# Tuning a minibinder against an Actinomycetes S26 peptidase

The starting design is a helical minibinder of 67 residues that rests its first and third helices against a peptidase S26 domain-containing protein from Actinomycetes. The binding effects described here come from computed structures, and none has been measured.

Target sequence: MISLFGVLRRRFVVVTVRGTSMRPAYDDGDQVLVRRDLAPARGRVVVVERPSVDRVGWRAAPVPTAAGRAMISGREWLIKRVAAAPGDPVPRDRVPALAHVPEDRIPPGRLVLLGDNVDVSFDSRLVGYFPAERVLGTVLRPLPRR

Starting binder: MISKGILSYVEYIMKYLKNNGGKSKAAKYFRKKLKKIKKLYEEGNLEEFEKEFKEFLKEFFKYLFSQ

The predicted pose of the binder on its target:
């Protein structure tokens, strides 16, 4: 039996921003409230798993929606803005890694994710698409610094 | 396939290495390799450019994802 409060706790997580790739909107050390079940959409800010060792793939399965904080904190996360989602035009002029791809529209299950601070962001400009299944959730708002 | 967009990607990677790799040995190594590869394009040696850039990307992404 799942209580209403148990359901709400699983849908939300607080994440600490690391780095400056989302300045000026988010600074290093800011805490953000993330909604796990809010779909990525163009313009929204998302938390996505960083690609790990040995390929453009992933060493572990995606984090389940019901996963506890220990599993979430055991992974490395990036915070980025959705520049394009499935069905959107491929933003060739903004994203050098995608300038040569044959498709005109973003394929299903793929996202173009960009940091707001262009000079320091590890994002789609360098590596191309991110898989949508690796998104932890959508950032709702920063939490007060206290 | 070689396009105008490929040079933009080469230049972006070069800029990324400057801004994020600084003066580390790895950043210098990759910038040096990328400069040589870009020269192949400028000389019109497009077949060798494509081969070398594909190999560069494999090595570079392996480095990036291993940190």
């Amino acid at each position: 039996m799942i209580s209403l409060f148990g359901v709400l706790r699983r849908r939300f997580v607080v994440v600490t921003v690391r780095g400056t790739s989302m300045r000026p909107a988010y600074d290093d050390g800011d805490q953000v409230l993330v909604r796990r079940d809010l779909a990525p959409a163009r313009g929204r800010v998302v938390v996505v798993e960083r690609p790990s060792v040995d390929r453009v793939g992933w060493r572990a399965a995606p984090v389940p929606t019901a996963a506890g904080r220990a599993m979430i904190s055991g992974r490395e996360w990036l915070i980025k803005r959705v520049a394009a989602a499935p069905g959107d035009p491929v933003p060739r002029d903004r994203v050098p890694a995608l300038a040569h791809v044959p498709e005109d529209r973003i394929p299903p299950g793929r996202l173009v994710l960009l940091g707001d601070n262009v000079d320091v962001s590890f994002d789609s400009r360098l590596v191309g698409y991110f898989p949508a299944e690796r998104v932890l959730g959508t950032v709702l708002r920063p939490l007060p610094r206290r | 396939m070689i396009s105008k967009g490929i040079l933009s990607y080469v230049e972006y990677i070069m800029k990324y290495l400057k801004n994020n790799g600084g003066k580390s040995k790895a950043a210098k190594y990759f910038r040096k390799k990328l400069k040589k590869i870009k020269k192949l394009y400028e000389e019109g040696n497009l077949e060798e450019f494509e081969k070398e850039f594909k190999e560069f990307l494999k090595e570079f992404f392996k480095y990036l994802f291993s940190q």

From binder helix 1, Y9 and Y12 lie against target P96 and L126, with Y16 also on L126. Y9 hydrogen-bonds to that leucine's backbone. From helix 3, F60 and L64 meet target L126, F61 meets V127, and F65 settles among P51, V53, R55, F122 and V127.

Every edit is in the binder. Each mutant is built on and compared with the baseline, the best design up to that point.

## The binder's helices

Does K15I, in helix 1, show enhanced predicted affinity over the baseline? No, greatly diminished, and the mutant finds no reliable docking position. K15 has no lasting contact with the target, so the interface offers no explanation. Replacing a charged, helix-friendly residue with a branched, greasy one may disturb the binder itself.

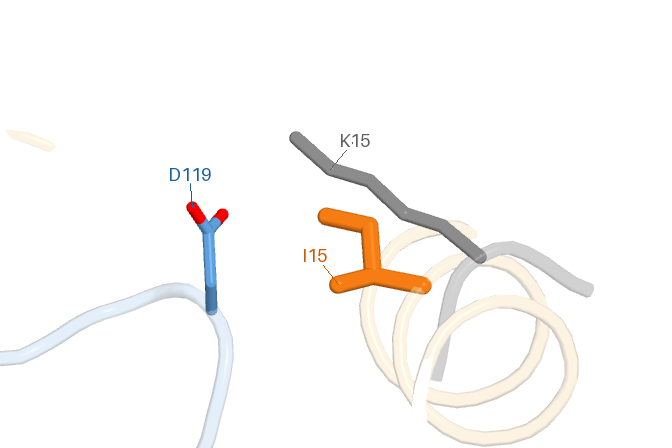
K15I near target D119, with the mutant overlaid on the baseline pose; in close-ups the old side chain is gray, the new one orange and target residues blue. Here and below, any dashes link polar atoms that lie close in one sampled model; the text counts only contacts that most of the models share.

Is F65L, at the end of helix 3, predicted to bind more tightly than the baseline? No, about as tightly. Of phenylalanine's partners, leucine keeps only target P51, while adding D54. Binder F60 leaves target L126, but binder Y9 gains a hydrogen bond to target R55, so rearrangement may offset the smaller side chain.

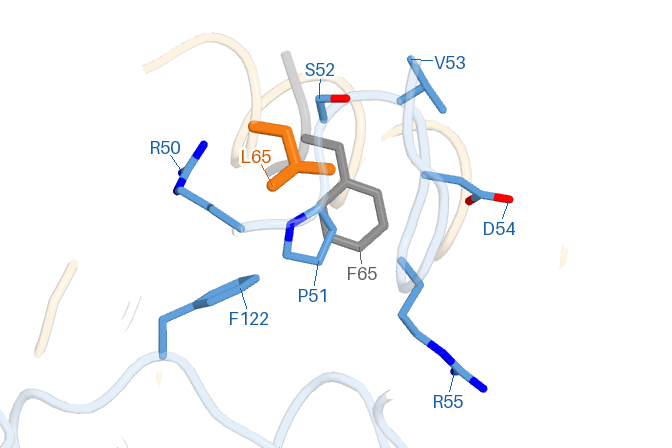
F65L beside target P51, V53, D54, R55 and F122.

Weaker or stronger in prediction: the binder with Y12N, in helix 1? Much weaker, with no dependable placement on the target. Tyrosine spans target P96, R125 and L126, a surface that small, polar asparagine probably cannot cover.

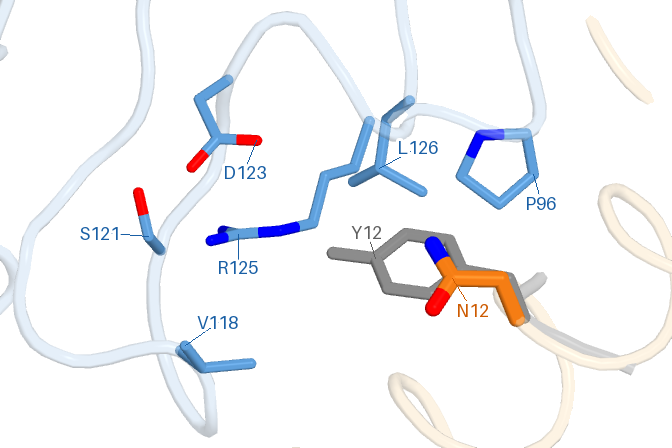
Y12N with target P96, R125 and L126.

Does K38E/F65L, which edits helices 2 and 3, enhance predicted affinity? No, it falls sharply, and the docking becomes uncertain. F65L alone is tolerated on this baseline, which points to K38E, at least in this pairing. K38 makes no regular target contact, leaving the cost of its charge reversal unexplained.

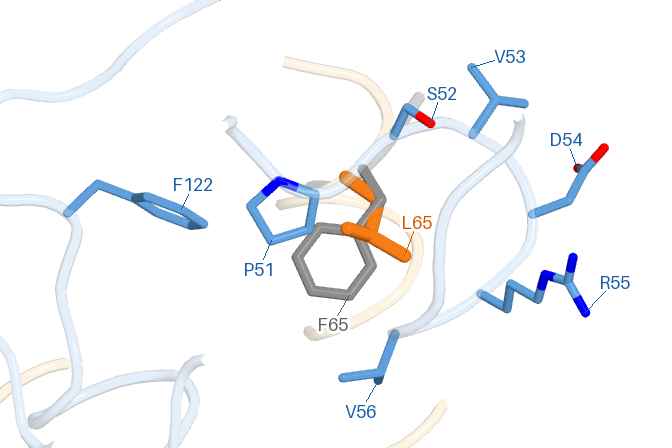
The F65L edit near target P51, V53 and F122, with the mutant overlaid on the baseline pose.

## The two ends of the interface

Is I2K, in the N-terminal loop, predicted to tighten binding? Yes, and it joins the baseline. Isoleucine has no settled partner, whereas lysine grazes target H100. Binder N20 also loses its hydrogen bond to the target D119 backbone. These contacts explain little, though a flexible, charged side chain may suit an exposed terminus better.

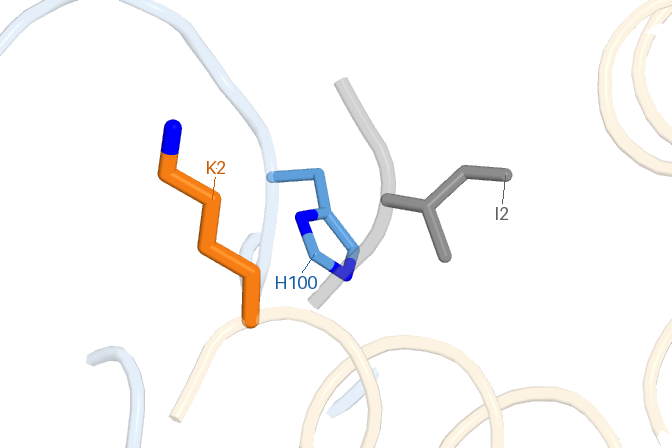
I2K beside target H100, with the earlier binder overlaid on the new pose.

Is the binder with F65P expected to be weaker or stronger? Far weaker, with no trustworthy bound arrangement. In this baseline, F65 contacts target P51, V53, F122 and V127, and forms a backbone-to-backbone hydrogen bond with V53. Proline removes the aromatic ring and tends to distort a helix, either of which could unseat this end.

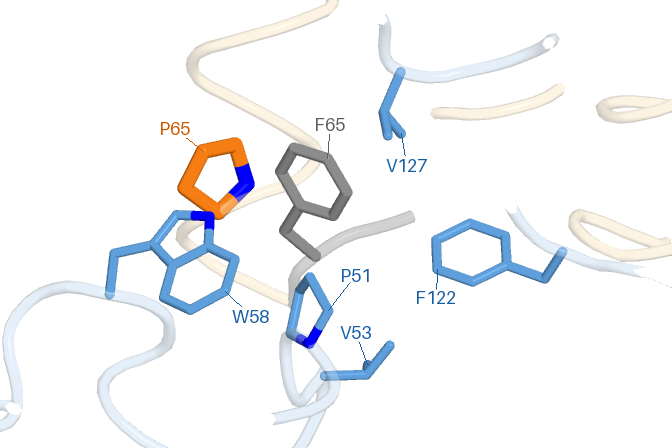
F65P among target P51, V53, W58, F122 and V127.

Does I6V, early in helix 1, show enhanced predicted affinity? No, comparable, so I6 stays. Isoleucine only brushes target H100, and the shorter valine loses that touch. Such a marginal contact apparently contributes little here.

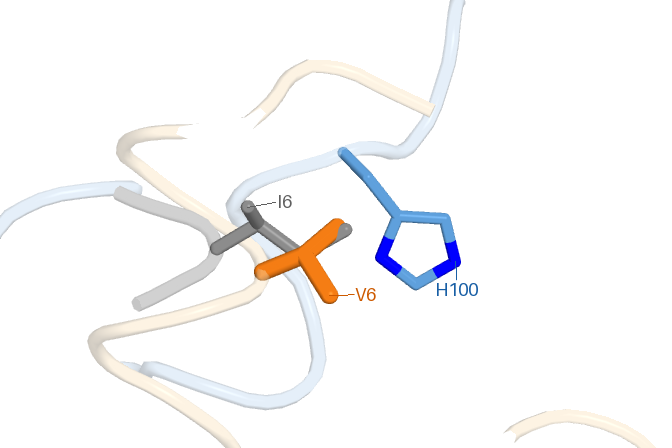
I6V next to target H100.

Is Y12M/L64K modelled to bind more tightly? No, far less tightly, and no convincing complex forms. The edits take the Y12 ring away from target P96, R125 and L126, and put a charge where L64 meets target F122 and L126. Both plausibly spoil nonpolar packing, and their effects cannot be separated.

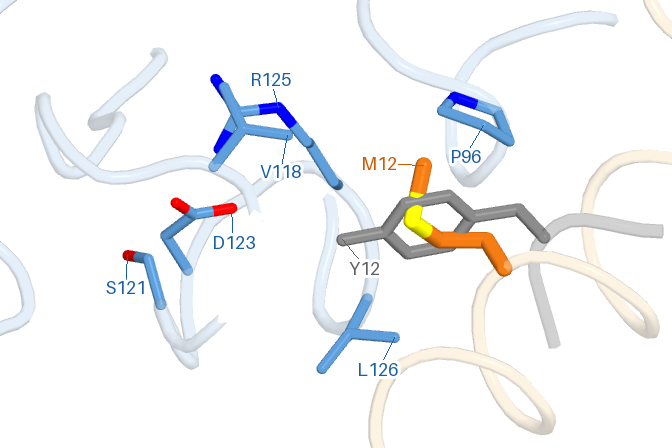
The Y12M edit with target P96, R125 and L126.

Weaker or stronger, as computed: the binder with Y16E/F65Y? Much weaker, with its position on the target unresolved. Glutamate brings a charge to the helix 1 site that touches target L126, while tyrosine adds a hydroxyl to the ring lying by target V53 and F122. Either could be poorly accommodated.

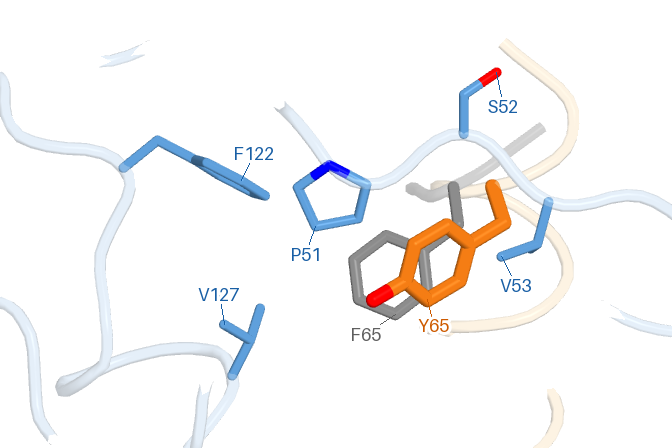
The F65Y edit near target P51, V53, F122 and V127, with the mutant overlaid on the baseline pose.

## Around target F122, L126 and H100

Does Y16W enhance predicted affinity over the baseline? Yes, and it is carried forward alongside I2K. Tryptophan preserves tyrosine's contact with target L126 and adds a hydrogen bond to the target S121 backbone. Its larger ring offers both nonpolar surface and an NH donor, which plausibly suits a leucine bordered by accessible backbone.

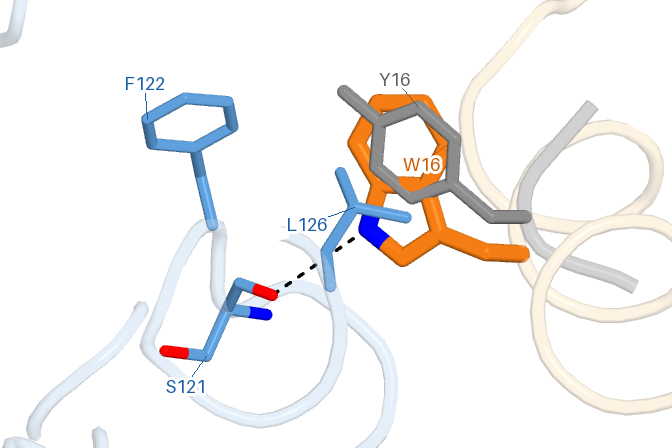
Y16W with target S121, F122 and L126.

Is F65L predicted to bind more tightly now that the baseline carries I2K/Y16W? No, far less tightly. Leucine touches target P51, S52, V53 and F122, but loses V127 and the backbone bond with V53. Binder F61 gains target L126, while W16 loses its bond to target S121. The same edit is neutral in the starting design, so its cost seems to depend on how the rest of the binder sits.

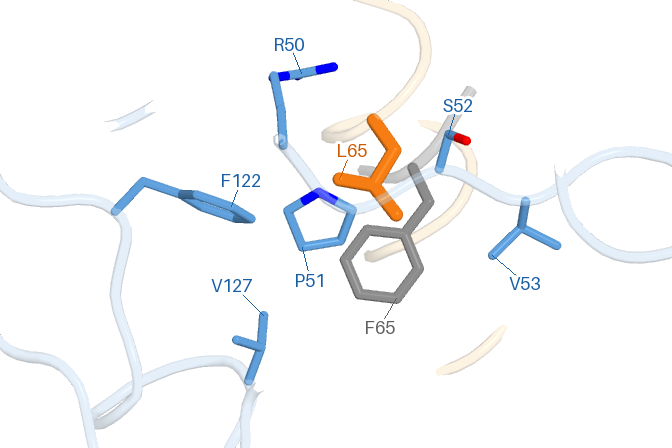
F65L among target P51, S52, V53, F122 and V127.

Is the binder with F65L/Q67L predicted to be weaker or stronger? Much weaker. L65 again lacks target V127 and the V53 backbone bond, and the W16 bond to target S121 disappears. In the C-terminal tail, Q67 skims target R50 and E76, while L67 finds no stable partner. F65L alone suffices for a large drop, and Q67L does not rescue it.

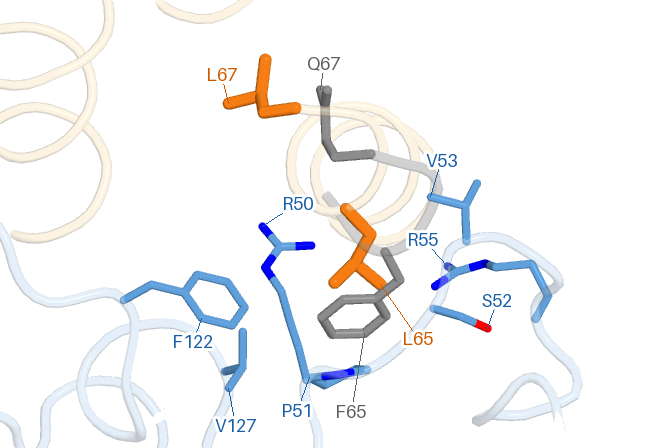
F65L/Q67L with target R50, P51, V53, F122 and V127.

Does I6M show enhanced predicted affinity? No, diminished. Isoleucine sits against target H100 in this baseline, and methionine does too, but binder L64 loses its backbone hydrogen bond to target R50. The local contacts do not account for the decline; methionine's extra length and flexibility may fit less well.

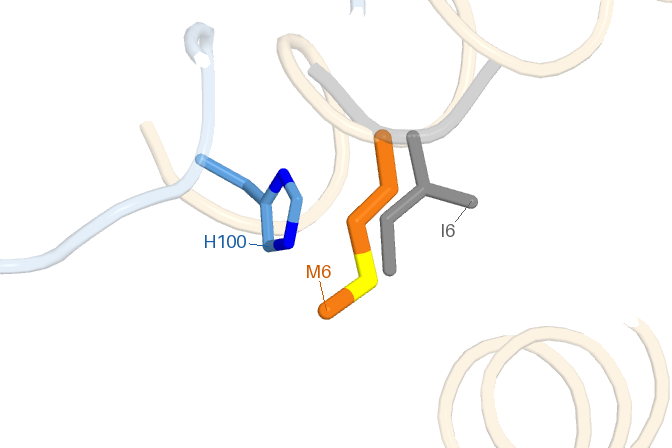
I6M beside target H100.

Is N19R/F49L, which edits helices 1 and 3, expected to bind more tightly? Yes, and both edits enter the baseline. N19 lightly touches target D119, but R19 holds no persistent target contact, and neither residue at position 49 does. Elsewhere, binder M1 gains target H100, and K2 lies against target R92 despite their shared positive charge. The W16 bond to target S121 and the L64 bond to target R50 are lost, so neither appears essential. The benefit may be indirect and cannot be assigned to either edit.

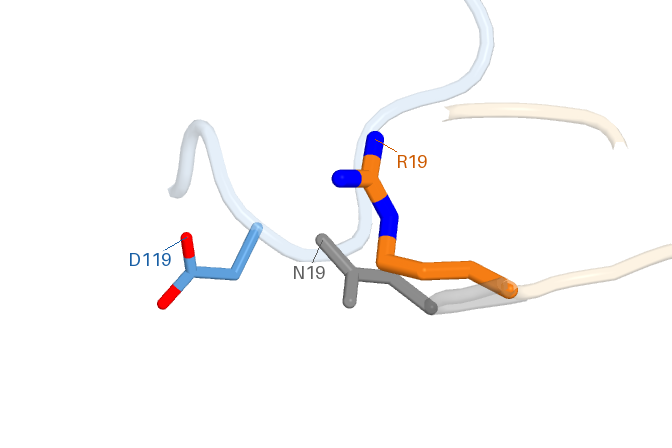
The N19R edit near target D119.

## The face toward target P96 and L126

Weaker or stronger by prediction: the binder with Y9H/L64V? Far weaker. Histidine keeps target P96, A97 and the hydrogen bond to the L126 backbone, but gives up tyrosine's packing against H100 and L126. V64 trades target L126 for F122 and a backbone bond to R50. Binder M1 also leaves target H100, and K2 leaves R92. Withdrawing from L126 with both helices may be the problem.

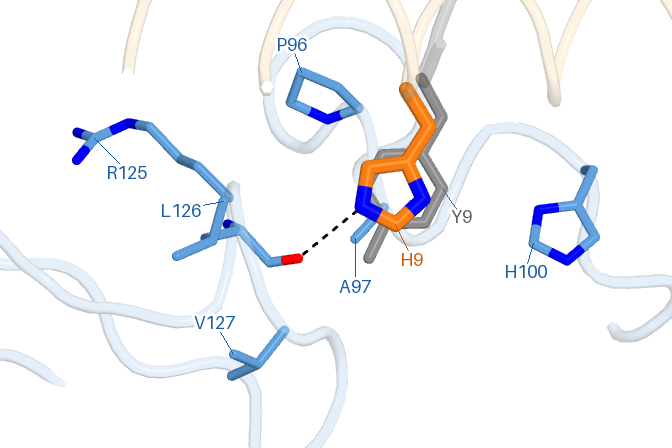
The Y9H edit with target P96, A97, H100 and L126.

Does I13L, in helix 1, enhance predicted affinity? No, it is comparable, and I13 remains. Both isomers only graze target L126. Binder K2 gains target P102 while Y9 loses packing against target H100 and L126, shifts that apparently have little net effect.

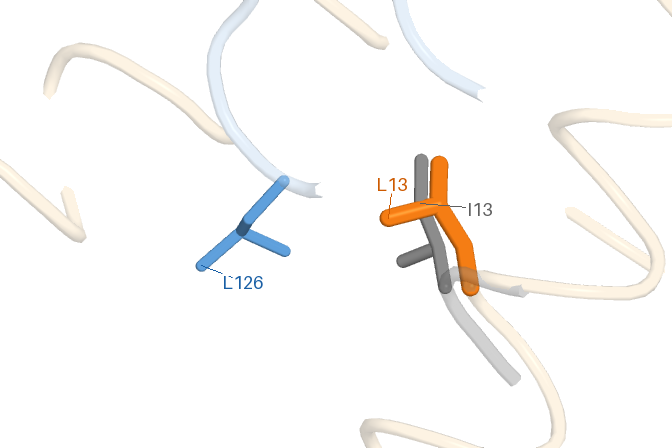
I13L next to target L126.

Is I6M/Y9H modelled to bind more tightly than the baseline? No, less tightly. M6 retains target H100, while H9 keeps its bond to the target L126 backbone but loses packing against H100 and L126. The M1 contact with target H100 and the K2 contact with R92 also go. I6M alone is unfavorable on the previous baseline, so histidine cannot take all the blame.

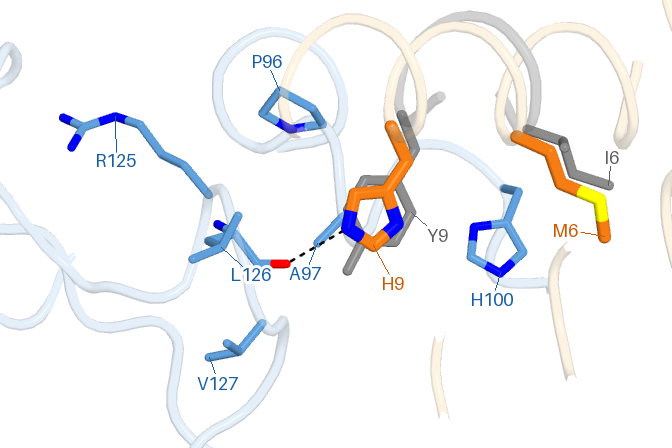
I6M/Y9H with target P96, A97, H100 and L126.

Is the binder with S8Y/Y9H, both in helix 1, predicted to be weaker or stronger? Neither, so the baseline stands. S8 only skims target P96 and A99, whereas Y8 rests against both and against D93, hydrogen-bonding to the D93 backbone. H9 loses packing against target L126 but keeps the backbone bond and adds one to H100. Binder R19 bonds to the target D119 backbone, while M1 leaves target H100 and K2 leaves R92. The added ring may compensate for the smaller one beside it.

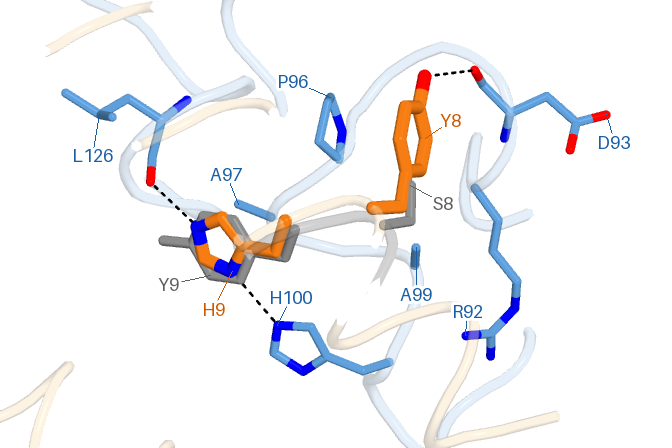
S8Y/Y9H with target D93, P96, A97, A99, H100 and L126.

Does K2E/L64N show enhanced predicted affinity? No, greatly diminished, with no credible docked structure. K2 lies against target R92 and H100 and shares a backbone bond with H100. Glutamate might seem a natural partner for that arginine, but it arrives together with a polar asparagine where L64 meets target L126. Either edit could be responsible.

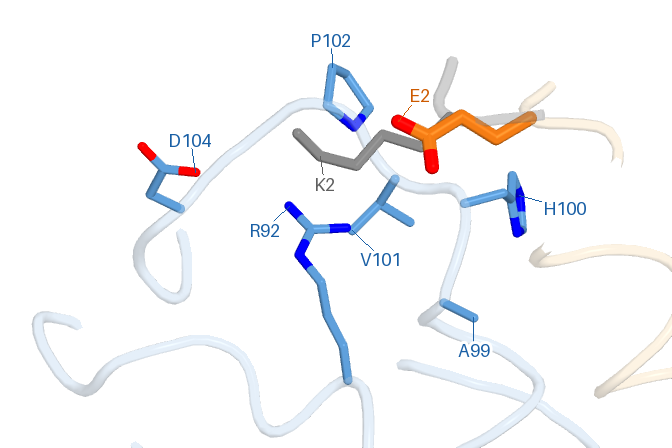
The K2E edit with target R92, H100, P102 and D104.

## What this target wants

The best design carries I2K/Y16W/N19R/F49L. It has a confidently modelled interface and is predicted to bind far better than the starting design.

Final binder: MKSKGILSYVEYIMKWLKRNGGKSKAAKYFRKKLKKIKKLYEEGNLEELEKEFKEFLKEFFKYLFSQ

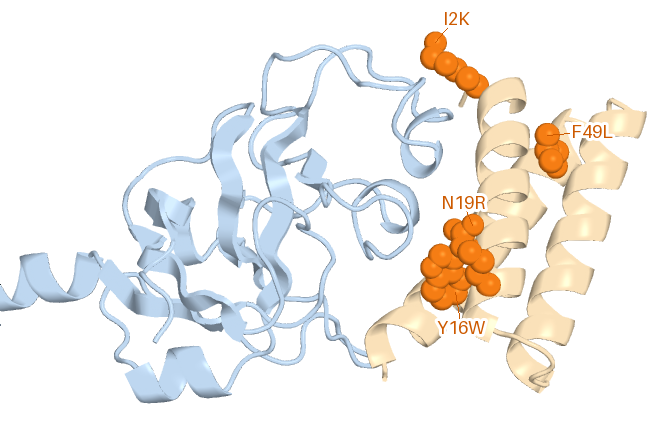
The final complex, with the target pale blue, the binder pale orange and the side chains that differ from the start as orange spheres.

The predictions favor surrounding target L126 and V127 with aromatic and nonpolar side chains: binder Y9, Y12, W16, F60, F61 and L64. Position 12 appears to need a large ring, and position 16 prefers tryptophan to tyrosine. Position 9 keeps its bond to the target backbone with tyrosine or histidine, though histidine holds level only alongside Y8.

At one end, the models favor phenylalanine at binder position 65, against target P51, V53, F122 and V127, with binder S66 bonding through its backbone to target R59 nearby. At the other, binder M1, K2, I6 and F53 gather around target H100. Lysine outperforms isoleucine at position 2, and branched isoleucine or valine suits position 6. R19 and L49 are supported only as a pair.

The predictions argue against asparagine at 12, methionine at 6, and proline or, in the improved binder, leucine at 65. Charged or small polar residues at 16 and 64 are suspect, though tested only in combinations. Even K15 and K38, which lack steady target contacts, appear worth keeping.